A protein surface that mixes exposed hydrophobic side chains with charged ones poses a chemical problem: a binder has to cover the greasy parts without stranding a charge away from water. The site considered here, a largely helical face of a cysteine hydrolase family protein from Listeria, is such a surface, and the binder is a nanobody.

Target sequence: MANHALLVIDIQNDYFSGGRHPLEKPEAALSQSLREIDQALKKNEPVIIIQHIHAINGPFFRLGTLGAANHPLIEAVATKMGTIIYLTKSKRNSFVDTDLATILESRHIQTLTLCGMKSDWCITDTSLAALKKGYQVKVVKAACTSLSEDIHNQAIQNLAAHGVQIC

Starting nanobody, numbered sequentially along the chain, as is the target: EVQLVESGGGLVQPGGSLRLSCAASGSISGFNVMAWYRQAPGKGRELVAGITNSGRTFYADSVKGRFTISRDNAKNTLYLQMNSLRPEDTAVYYCAFYKYDLSTYEVSEYWGQGTLVTVSS

Backbone model:
Amino acid sequence: MANHALLVIDIQNDYFSGGRHPLEKPEAALSQSLREIDQALKKNEPVIIIQHIHAINGPFFRLGTLGAANHPLIEAVATKMGTIIYLTKSKRNSFVDTDLATILESRHIQTLTLCGMKSDWCITDTSLAALKKGYQVKVVKAACTSLSEDIHNQAIQNLAAHGVQIC
Amino acid sequence: EVQLVESGGGLVQPGGSLRLSCAASGSISGFNVMAWYRQAPGKGRELVAGITNSGRTFYADSVKGRFTISRDNAKNTLYLQMNSLRPEDTAVYYCAFYKYDLSTYEVSEYWGQGTLVTVSS
């Protein structure tokens, strides 16, 4: 029985070159996140793709824009073999005002692996919330990024200090 | 290295139809997703439609039911059939091809030069 789920957080076009909030080496994080997705699907583990949406006047990820759309390679994984679930969120913590907790509980998930963006924002807030809810939490360092390598590394150190397993 | 050339753009009346083509200089079977984008004057570039290597399609909400993406692997060509055209569909249309190489973990993207579609009342 699978008790692991992969959370793929906010791999969206505004974080890439030409977007409203470009990050450090987002293509490397995308490539490693695609590897995690492939591995999770081969193990028949659920993959939950989370998309952040801001209001139309927000700083980025504006509803209805290219910037808010998932990267095309993330869209390409839709309905492959295995279970892929899509969620939309509006807060840094992916549990707030979403079905995430219900989905995880109904599938008896005990361990979460996180990849995506940003290491110091949605990855951090979702990881810490998951720990407080009693999940074992893993973060794939190479599959995450932020505005700079220093910000990313500091976020990873903070997560490790709180009991997140860094992979 | 793959080169992409769009064609099929032009001037059309509202309610009309156009078929865009994106011809690739090599095999398209190795790409994970192929997509159409558009950029209207004074606006940012927007995803219109995509098709995966398995044949699954996805569309922007603004074009669902009116536009159809397809491909012909034998001709190495991506298509966009555009029906029931509206003035707001006026834009330069670009094709983009994406490859993820599992052996090197590299993401590659390739773009065409664009073809202009004008929908004029």
């Amino acid at each position: 029985m699978a008790n692991h789920a992969l959370l793929v957080i906010d791999i969206q076009n505004d974080y890439f070159s030409g977007g409203r909030h470009p990050l450090e080496k987002p293509e490397a994080a995308l490539s490693q996140s695609l590897r995690e997705i492939d591995q999770a699907l081969k193990k028949n583990e659920p993959v939950i793709i989370i998309q952040h949406i801001h209001a139309i006047n927000g700083p980025f990820f504006r509803l209805g824009t290219l910037g808010a759309a998932n990267h095309p390679l993330i869209e390409a994984v839709a309905t492959k073999m295995g279970t892929i679930i899509y969620l939309t969120k509006s807060k840094r913590n992916s549990f707030v005002d979403t079905d995430l907790a219900t989905i995880l509980e109904s599938r008896h998930i005990q361990t979460l692996t996180l990849c995506g963006m940003k290491s110091d924002w949605c990855i951090t807030d979702t990881s810490l919330a998951a720990l407080k809810k009693g999940y074992q939490v893993k973060v794939v360092k190479a599959a995450c990024t932020s505005l700079s390598e220093d910000i990313h590394n500091q976020a990873i150190q903070n997560l490790a200090a709180h009991g997140v397993q860094i992979c | 290295e793959v080169q992409l050339v769009e064609s099929g753009g032009g001037l059309v009346q509202p309610g009309g139809s156009l078929r865009l083509s994106c011809a690739a200089s090599g095999s398209i079977s190795g790409f994970n997703v192929m997509a159409w984008y558009r950029q209207a004057p004074g606006k940012g570039r927007e995803l219109v439609a995509g098709i995966t290597n398995s044949g699954r399609t996805f569309y922007a909400d603004s074009v669902k039911g009116r536009f159809t993406i397809s491909r012909d692997n034998a001709k190495n060509t991506l298509y966009l059939q555009m029906n029931s055209l509206r003035p707001e569909d006026t834009a330069v249309y670009y094709c983009a091809f994406y490859k993820y190489d599992l052996s090197t973990y590299e993401v590659s993207e390739y773009w065409g030069q664009g073809t202009l579609v004008t929908v004029s009342s």

Each round edits the incumbent, the best nanobody so far. Every structure and every effect on binding described here comes from computation rather than experiment.

## Round 1: N53E

The nanobody's Asn53, in CDR2, has no stable contact with the target. Changing it to glutamate leaves predicted binding about the same. Glu53 finds no lasting partner either, so the added charge appears to go unused, and the starting design remains the incumbent.

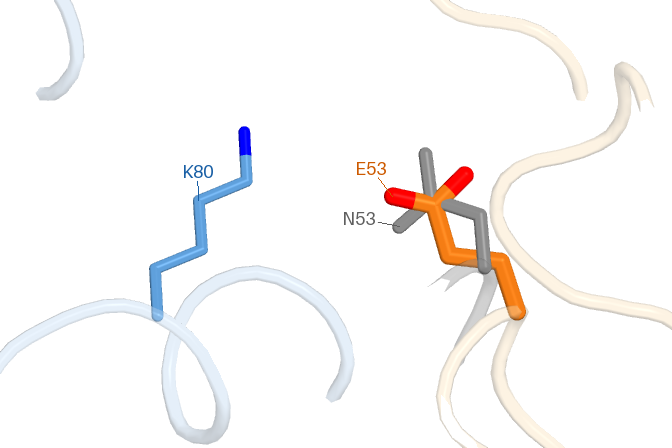
N53E near target Lys80, with the old side chain in gray, the new one in orange and the target in blue. Here and below, any dashes link polar atoms that lie close in one sampled model; the text counts only contacts that most of the models share.

## Round 2: Y100W

Tyr100 in CDR3 rests on target Leu34 and hydrogen-bonds to the backbone of target Ser31. With tryptophan here, the nanobody is about as likely to bind, by the model. Trp100 gives up the hydrogen bond and lies against target Leu34, Arg35 and Asp38, apparently an even trade. The edit is not kept.

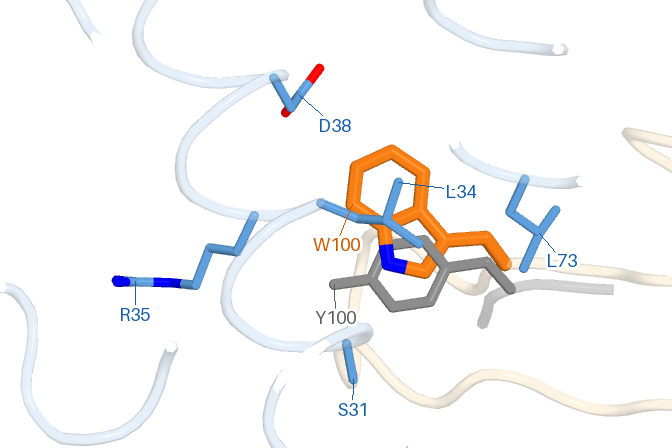
Y100W among target Ser31, Leu34, Arg35, Asp38 and Leu73.

## Round 3: Y100F

This edit removes only the hydroxyl from Tyr100, which bonds to the target's Ser31 backbone while the ring touches Leu34. Predicted binding is stronger, and Y100F is carried forward.

Phe100 contacts target Leu34 and Leu73, while the nanobody's Arg56 leaves target Thr79. A compact, nonpolar ring probably settles among these leucines better than tyrosine or the bulkier tryptophan. An interface hydrogen bond is not always a net gain, since both partners must first shed water.

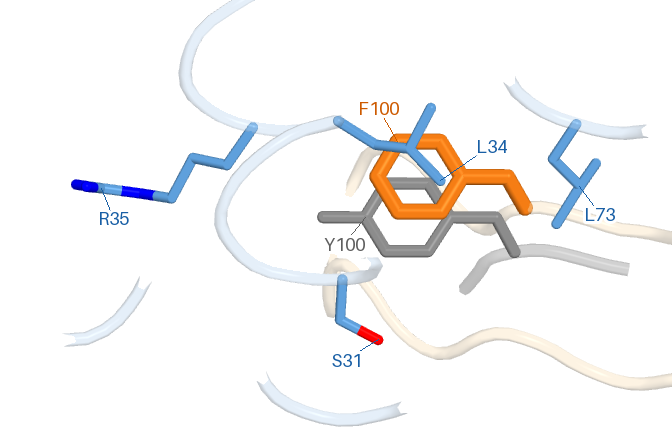
Y100F beside target Ser31, Leu34, Arg35 and Leu73.

## Round 4: Y105M

Methionine replaces CDR3's Tyr105, which leans on target Arg35 and uses its own backbone to hydrogen-bond with target Ser31. By the model, the result is far less likely to bind, and Tyr105 stays. No reliable complex emerges, so there are no new contacts to inspect. Perhaps a flexible chain cannot support the loop as a flat ring does.

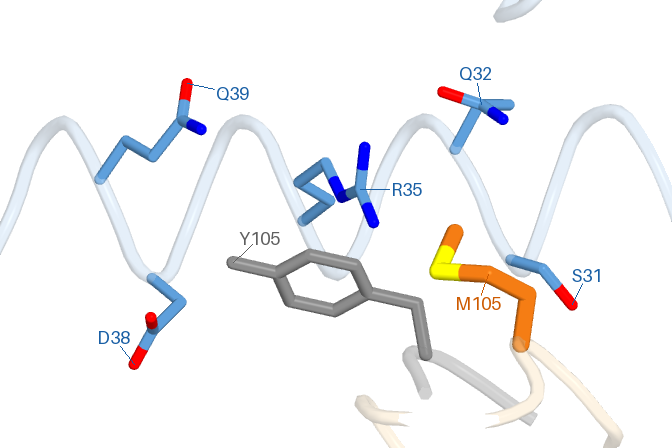
Y105M with target Ser31, Arg35, Asp38 and Gln39.

## Round 5: V33S

Val33 in CDR1, which touches target Pro72 and Ala76, becomes a small, polar serine. Predicted binding is essentially unchanged. Ser33 stays against target Pro72 and hydrogen-bonds to its backbone, which may just offset the lost contact with Ala76. The incumbent keeps valine.

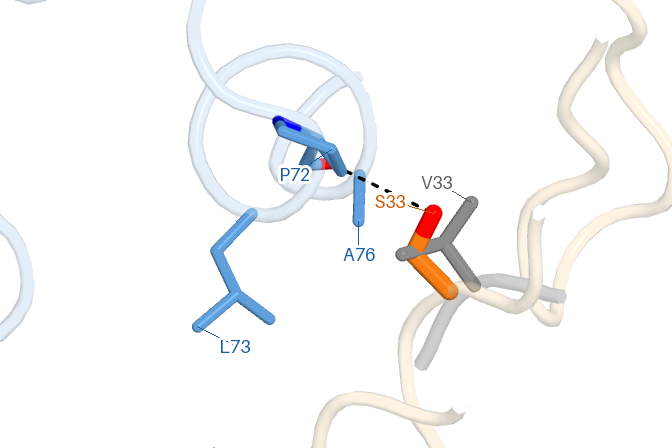
V33S facing target Pro72, Leu73 and Ala76.

## Round 6: N32V

Neighbouring Asn32 in CDR1 lies against target Leu73. Valine in its place makes predicted binding weaker, and the edit is dropped.

Val32 still touches target Leu73, but other contacts shift. The nanobody's Arg56 and Phe58 lose target Glu75 and its Val33 loses target Ala76, while Phe58 and Asp61 pick up target Leu66 and Thr65, respectively. These changes do not clearly explain the loss.

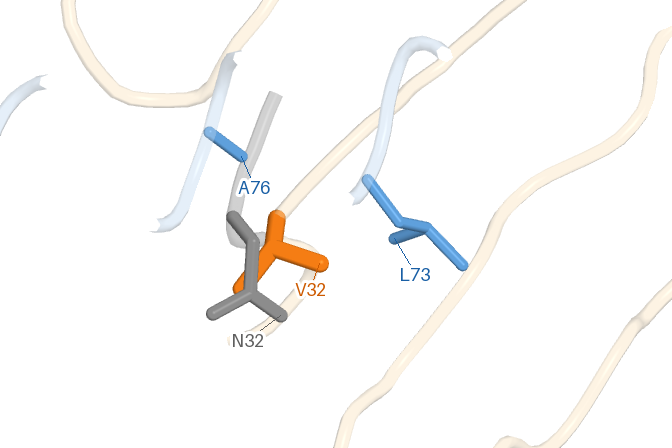
N32V next to target Leu73 and Ala76.

## Round 7: N53D

Asn53 in CDR2, still without a steady partner, becomes aspartate, which is similar in shape but negatively charged. Predicted binding is much stronger, and this design becomes the incumbent.

Asp53 forms a salt bridge with target Lys80. The pose also adjusts: the nanobody's Asn32 and Phe100 reach target Val77, and Phe58 reaches target Leu66, while Val33 leaves target Ala76, and Arg56 and Phe58 leave target Glu75. Glutamate offers the same charge in round 1 without benefit, so the shorter side chain may position it better. However, that design still has Tyr100, so length is not the only difference.

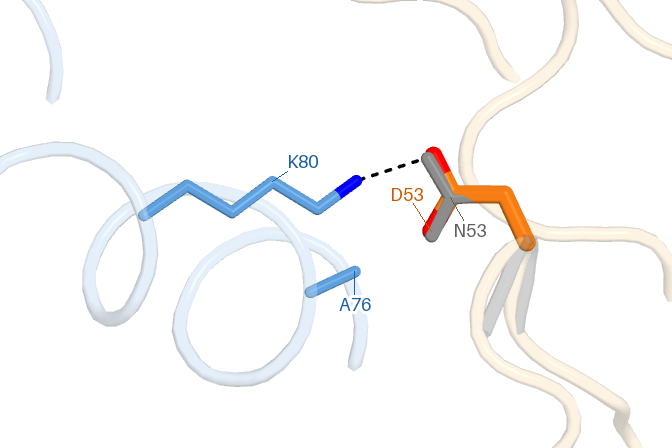
N53D with target Ala76 and Lys80, the old binder superimposed on the new pose.

## Round 8: Y98L

Tyr98 in CDR3 now contacts only target Leu73. Swapping it for leucine yields a design that is more likely to bind, by the model, and the edit is kept. Leu98 has the same partner, so the contacts alone do not explain the gain. A smaller aliphatic side chain may simply fit more comfortably against the target's leucine.

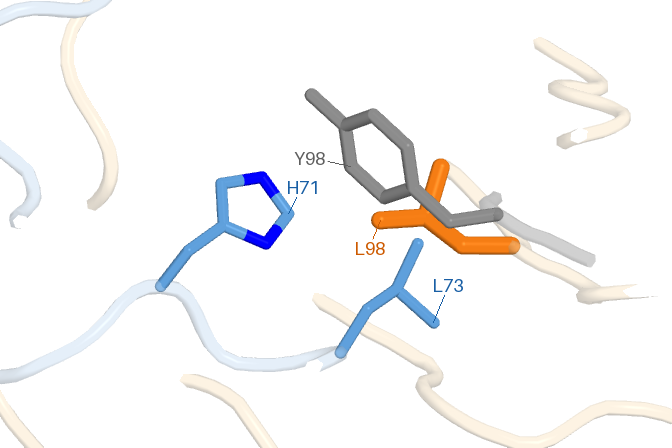
Y98L beside target His71 and Leu73.

## Round 9: F58N

Phe58 in CDR2 spans target Leu66 and Pro72. When it becomes asparagine, predicted binding is far weaker. Asn58 retains target Leu66 but no longer reaches Pro72, and a short polar amide is probably a poor cover for this nonpolar patch. Phe58 stays.

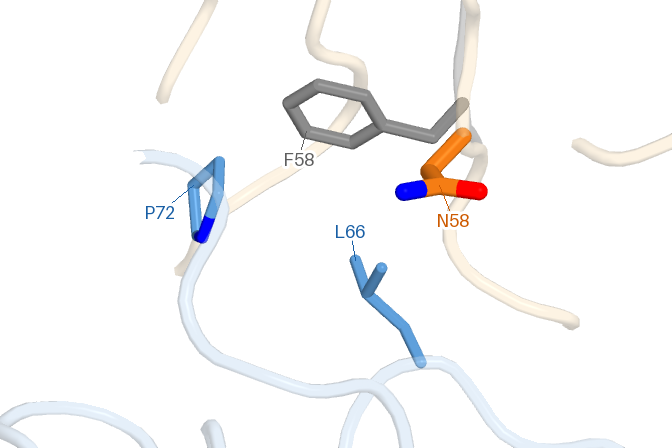
F58N opposite target Leu66 and Pro72.

## Round 10: L98G, K99G, F100Y and V107I

These edits all fall in CDR3. Beforehand, Leu98 touches target Leu73, Lys99 has no regular partner, Phe100 sits among target Leu34, Val77 and Met81, and Val107 meets target Ser31 and Leu73. The combination is far less likely to bind, by the model, and is discarded.

Gly98 only grazes target Leu73, and Gly99 remains unengaged. Tyr100 hydrogen-bonds to the target backbone at Ser31 and Arg35 but loses Val77 and Met81, while Ile107 adds target Leu30. Lost hydrophobic packing and a floppier, glycine-rich loop are plausible causes, though no single edit can be blamed.

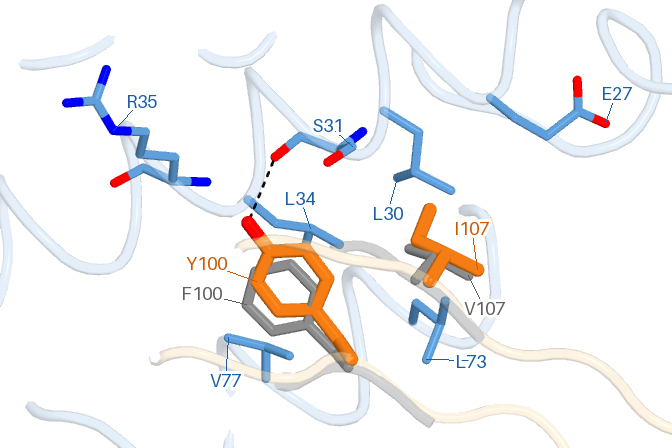
F100Y and V107I with target Leu30, Ser31, Leu34, Arg35, Leu73 and Val77.

## Round 11: S54A, Y59Q, V107L and E109Y

In CDR2, Ser54 makes no persistent contact and Tyr59 just brushes target Leu66. In CDR3, Val107 touches target Ser31 and Leu73, and Glu109 sits close to another negative charge, target Glu27. Together the edits give stronger predicted binding, and all four pass into the incumbent.

Ala54 and Gln59 are as peripheral as their predecessors. Leu107 extends its contacts to target Glu27 and Leu30, while Tyr109 lies against target Glu27 and hydrogen-bonds to target His71. Fuller packing and relief of charge repulsion probably contribute, but their shares cannot be separated.

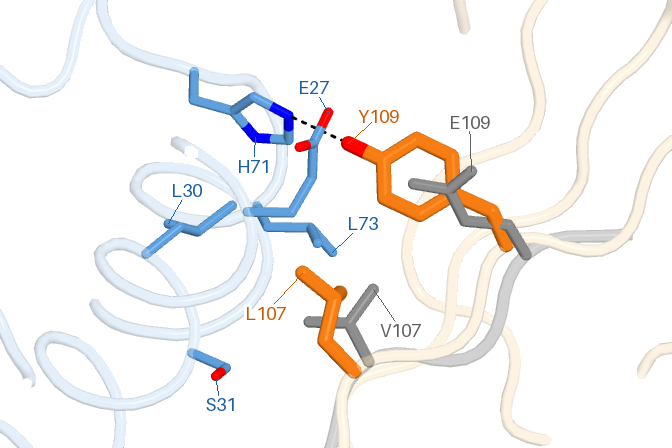
V107L and E109Y among target Glu27, Leu30, Ser31, His71 and Leu73.

## Round 12: L107W

Leu107 in CDR3 nestles among target Glu27, Leu30, Ser31 and Leu73. Enlarging it to tryptophan makes predicted binding much weaker, so leucine is retained.

Trp107 itself looks well connected, touching target His71 and hydrogen-bonding to target Ser31. Yet the nanobody's Tyr109 loses its hold on target Glu27 and His71, and framework Glu46 parts from target Gly18. The large ring seems to make its contacts at its neighbour's expense.

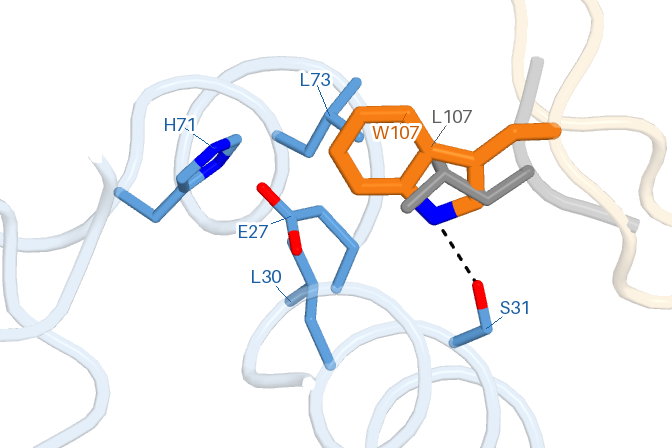
L107W surrounded by target Glu27, Leu30, Ser31, His71 and Leu73.

## Round 13: N32D, L98Y, F100L and L102F

Asn32 in CDR1 contacts target Leu73 and Val77. In CDR3, Leu98 meets target Leu73, Phe100 meets target Ser31, Leu34, Val77 and Met81, and Leu102 also touches that methionine. The model finds the edited nanobody far less likely to bind, and the incumbent stands.

The pose is too uncertain to interpret. The set undoes the favourable edit of round 8 and puts a charge beside hydrophobic residues, either of which could contribute.

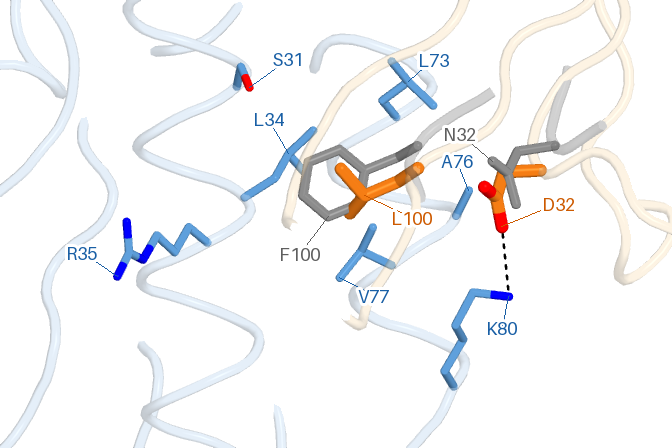
F100L and N32D with target Leu34, Leu73, Ala76, Val77 and Lys80.

## Round 14: F58P, Q59F, L98H and F100L

In CDR2, Phe58 covers target Leu66 and Pro72, and Gln59 skims that leucine. In CDR3, Leu98 rests on target Leu73, and Phe100 on target Ser31, Leu34, Val77 and Met81. Predicted binding is far weaker after these edits, and none is kept. The model cannot place this nanobody with confidence, possibly because several hydrophobic supports change at once.

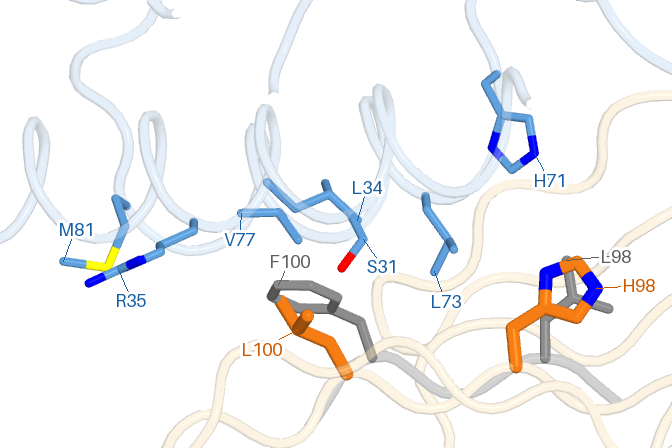
F100L and L98H with target Leu34, His71, Leu73, Val77 and Met81.

## Round 15: F58P

Here the only edit is proline for Phe58, the CDR2 ring over target Leu66 and Pro72. The design is less likely to bind, by the model, and is set aside.

Pro58 hardly reaches target Leu66 and loses Pro72. As with asparagine, the missing ring is the likely cost. The drop is smaller than in round 14, suggesting that the other edits there add harm.

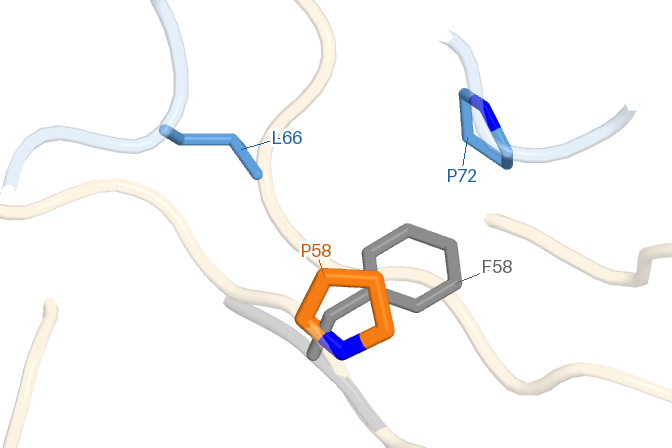
F58P near target Leu66 and Pro72.

## Round 16: N32T, Q59Y, F100W and Y109E

These edits span all three CDRs. Asn32 touches target Leu73 and Val77, Gln59 grazes target Leu66, Phe100 contacts target Ser31, Leu34, Val77 and Met81, and Tyr109 engages target Glu27 and His71. Much weaker predicted binding follows, leaving the incumbent in place.

Thr32 exchanges target Val77 for Ala76, Trp100 exchanges target Ser31 for Arg35, and Leu107 loses target Leu30. Glu109 again sits near target Glu27. Renewed repulsion and a bulkier ring may both matter, but neither is tested alone here.

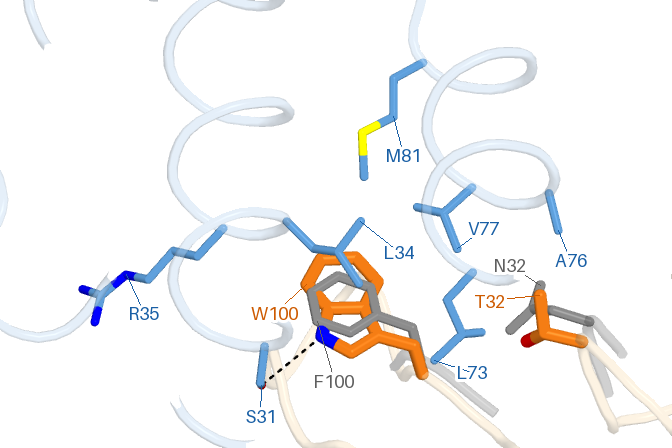
F100W and N32T with target Leu34, Arg35, Leu73, Ala76, Val77 and Met81.

## What the predictions favor

The best design is the incumbent from round 11, carrying N53D, S54A, Y59Q, Y98L, Y100F, V107L and E109Y. Its predicted binding is far stronger than that of the starting nanobody, and its interface is modelled with confidence.

Final sequence: EVQLVESGGGLVQPGGSLRLSCAASGSISGFNVMAWYRQAPGKGRELVAGITDAGRTFQADSVKGRFTISRDNAKNTLYLQMNSLRPEDTAVYYCAFLKFDLSTYELSYYWGQGTLVTVSS

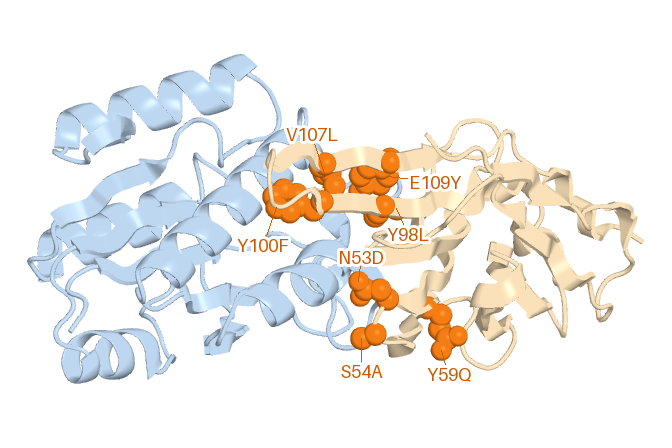
The whole final complex, with the target in pale blue, the nanobody in pale orange and side chains that differ from the start as orange spheres.

The predictions favor a hydrophobic centre built from moderately sized side chains. In CDR3, that means phenylalanine at 100 against target Leu34, Val77 and Met81, with leucines at 98 and 107 around target Leu73. Aromatic rings are preferred on the flanks: Phe58 over target Leu66 and Pro72, and Tyr105 along target Arg35 and Asp38. In CDR1, asparagine does better than valine at 32, whereas position 33 tolerates serine in the early design.

Around this centre, the model favors complementary charge. Aspartate at 53, paired with target Lys80, gives the one large gain from a single edit. An uncharged tyrosine at 109 appears to suit target Glu27 and His71, although its benefit, like that of Leu107, is seen only within a group of edits.

The predictions argue against removing the rings at nanobody positions 58 and 105 or forcing tryptophan into 107. Less certainly, they discourage glycines at 98 and 99 and an acidic side chain near target Glu27. Extra bulk or a new hydrogen bond is no sure gain on this surface, so each edit is best judged by what it disturbs as well as by what it adds.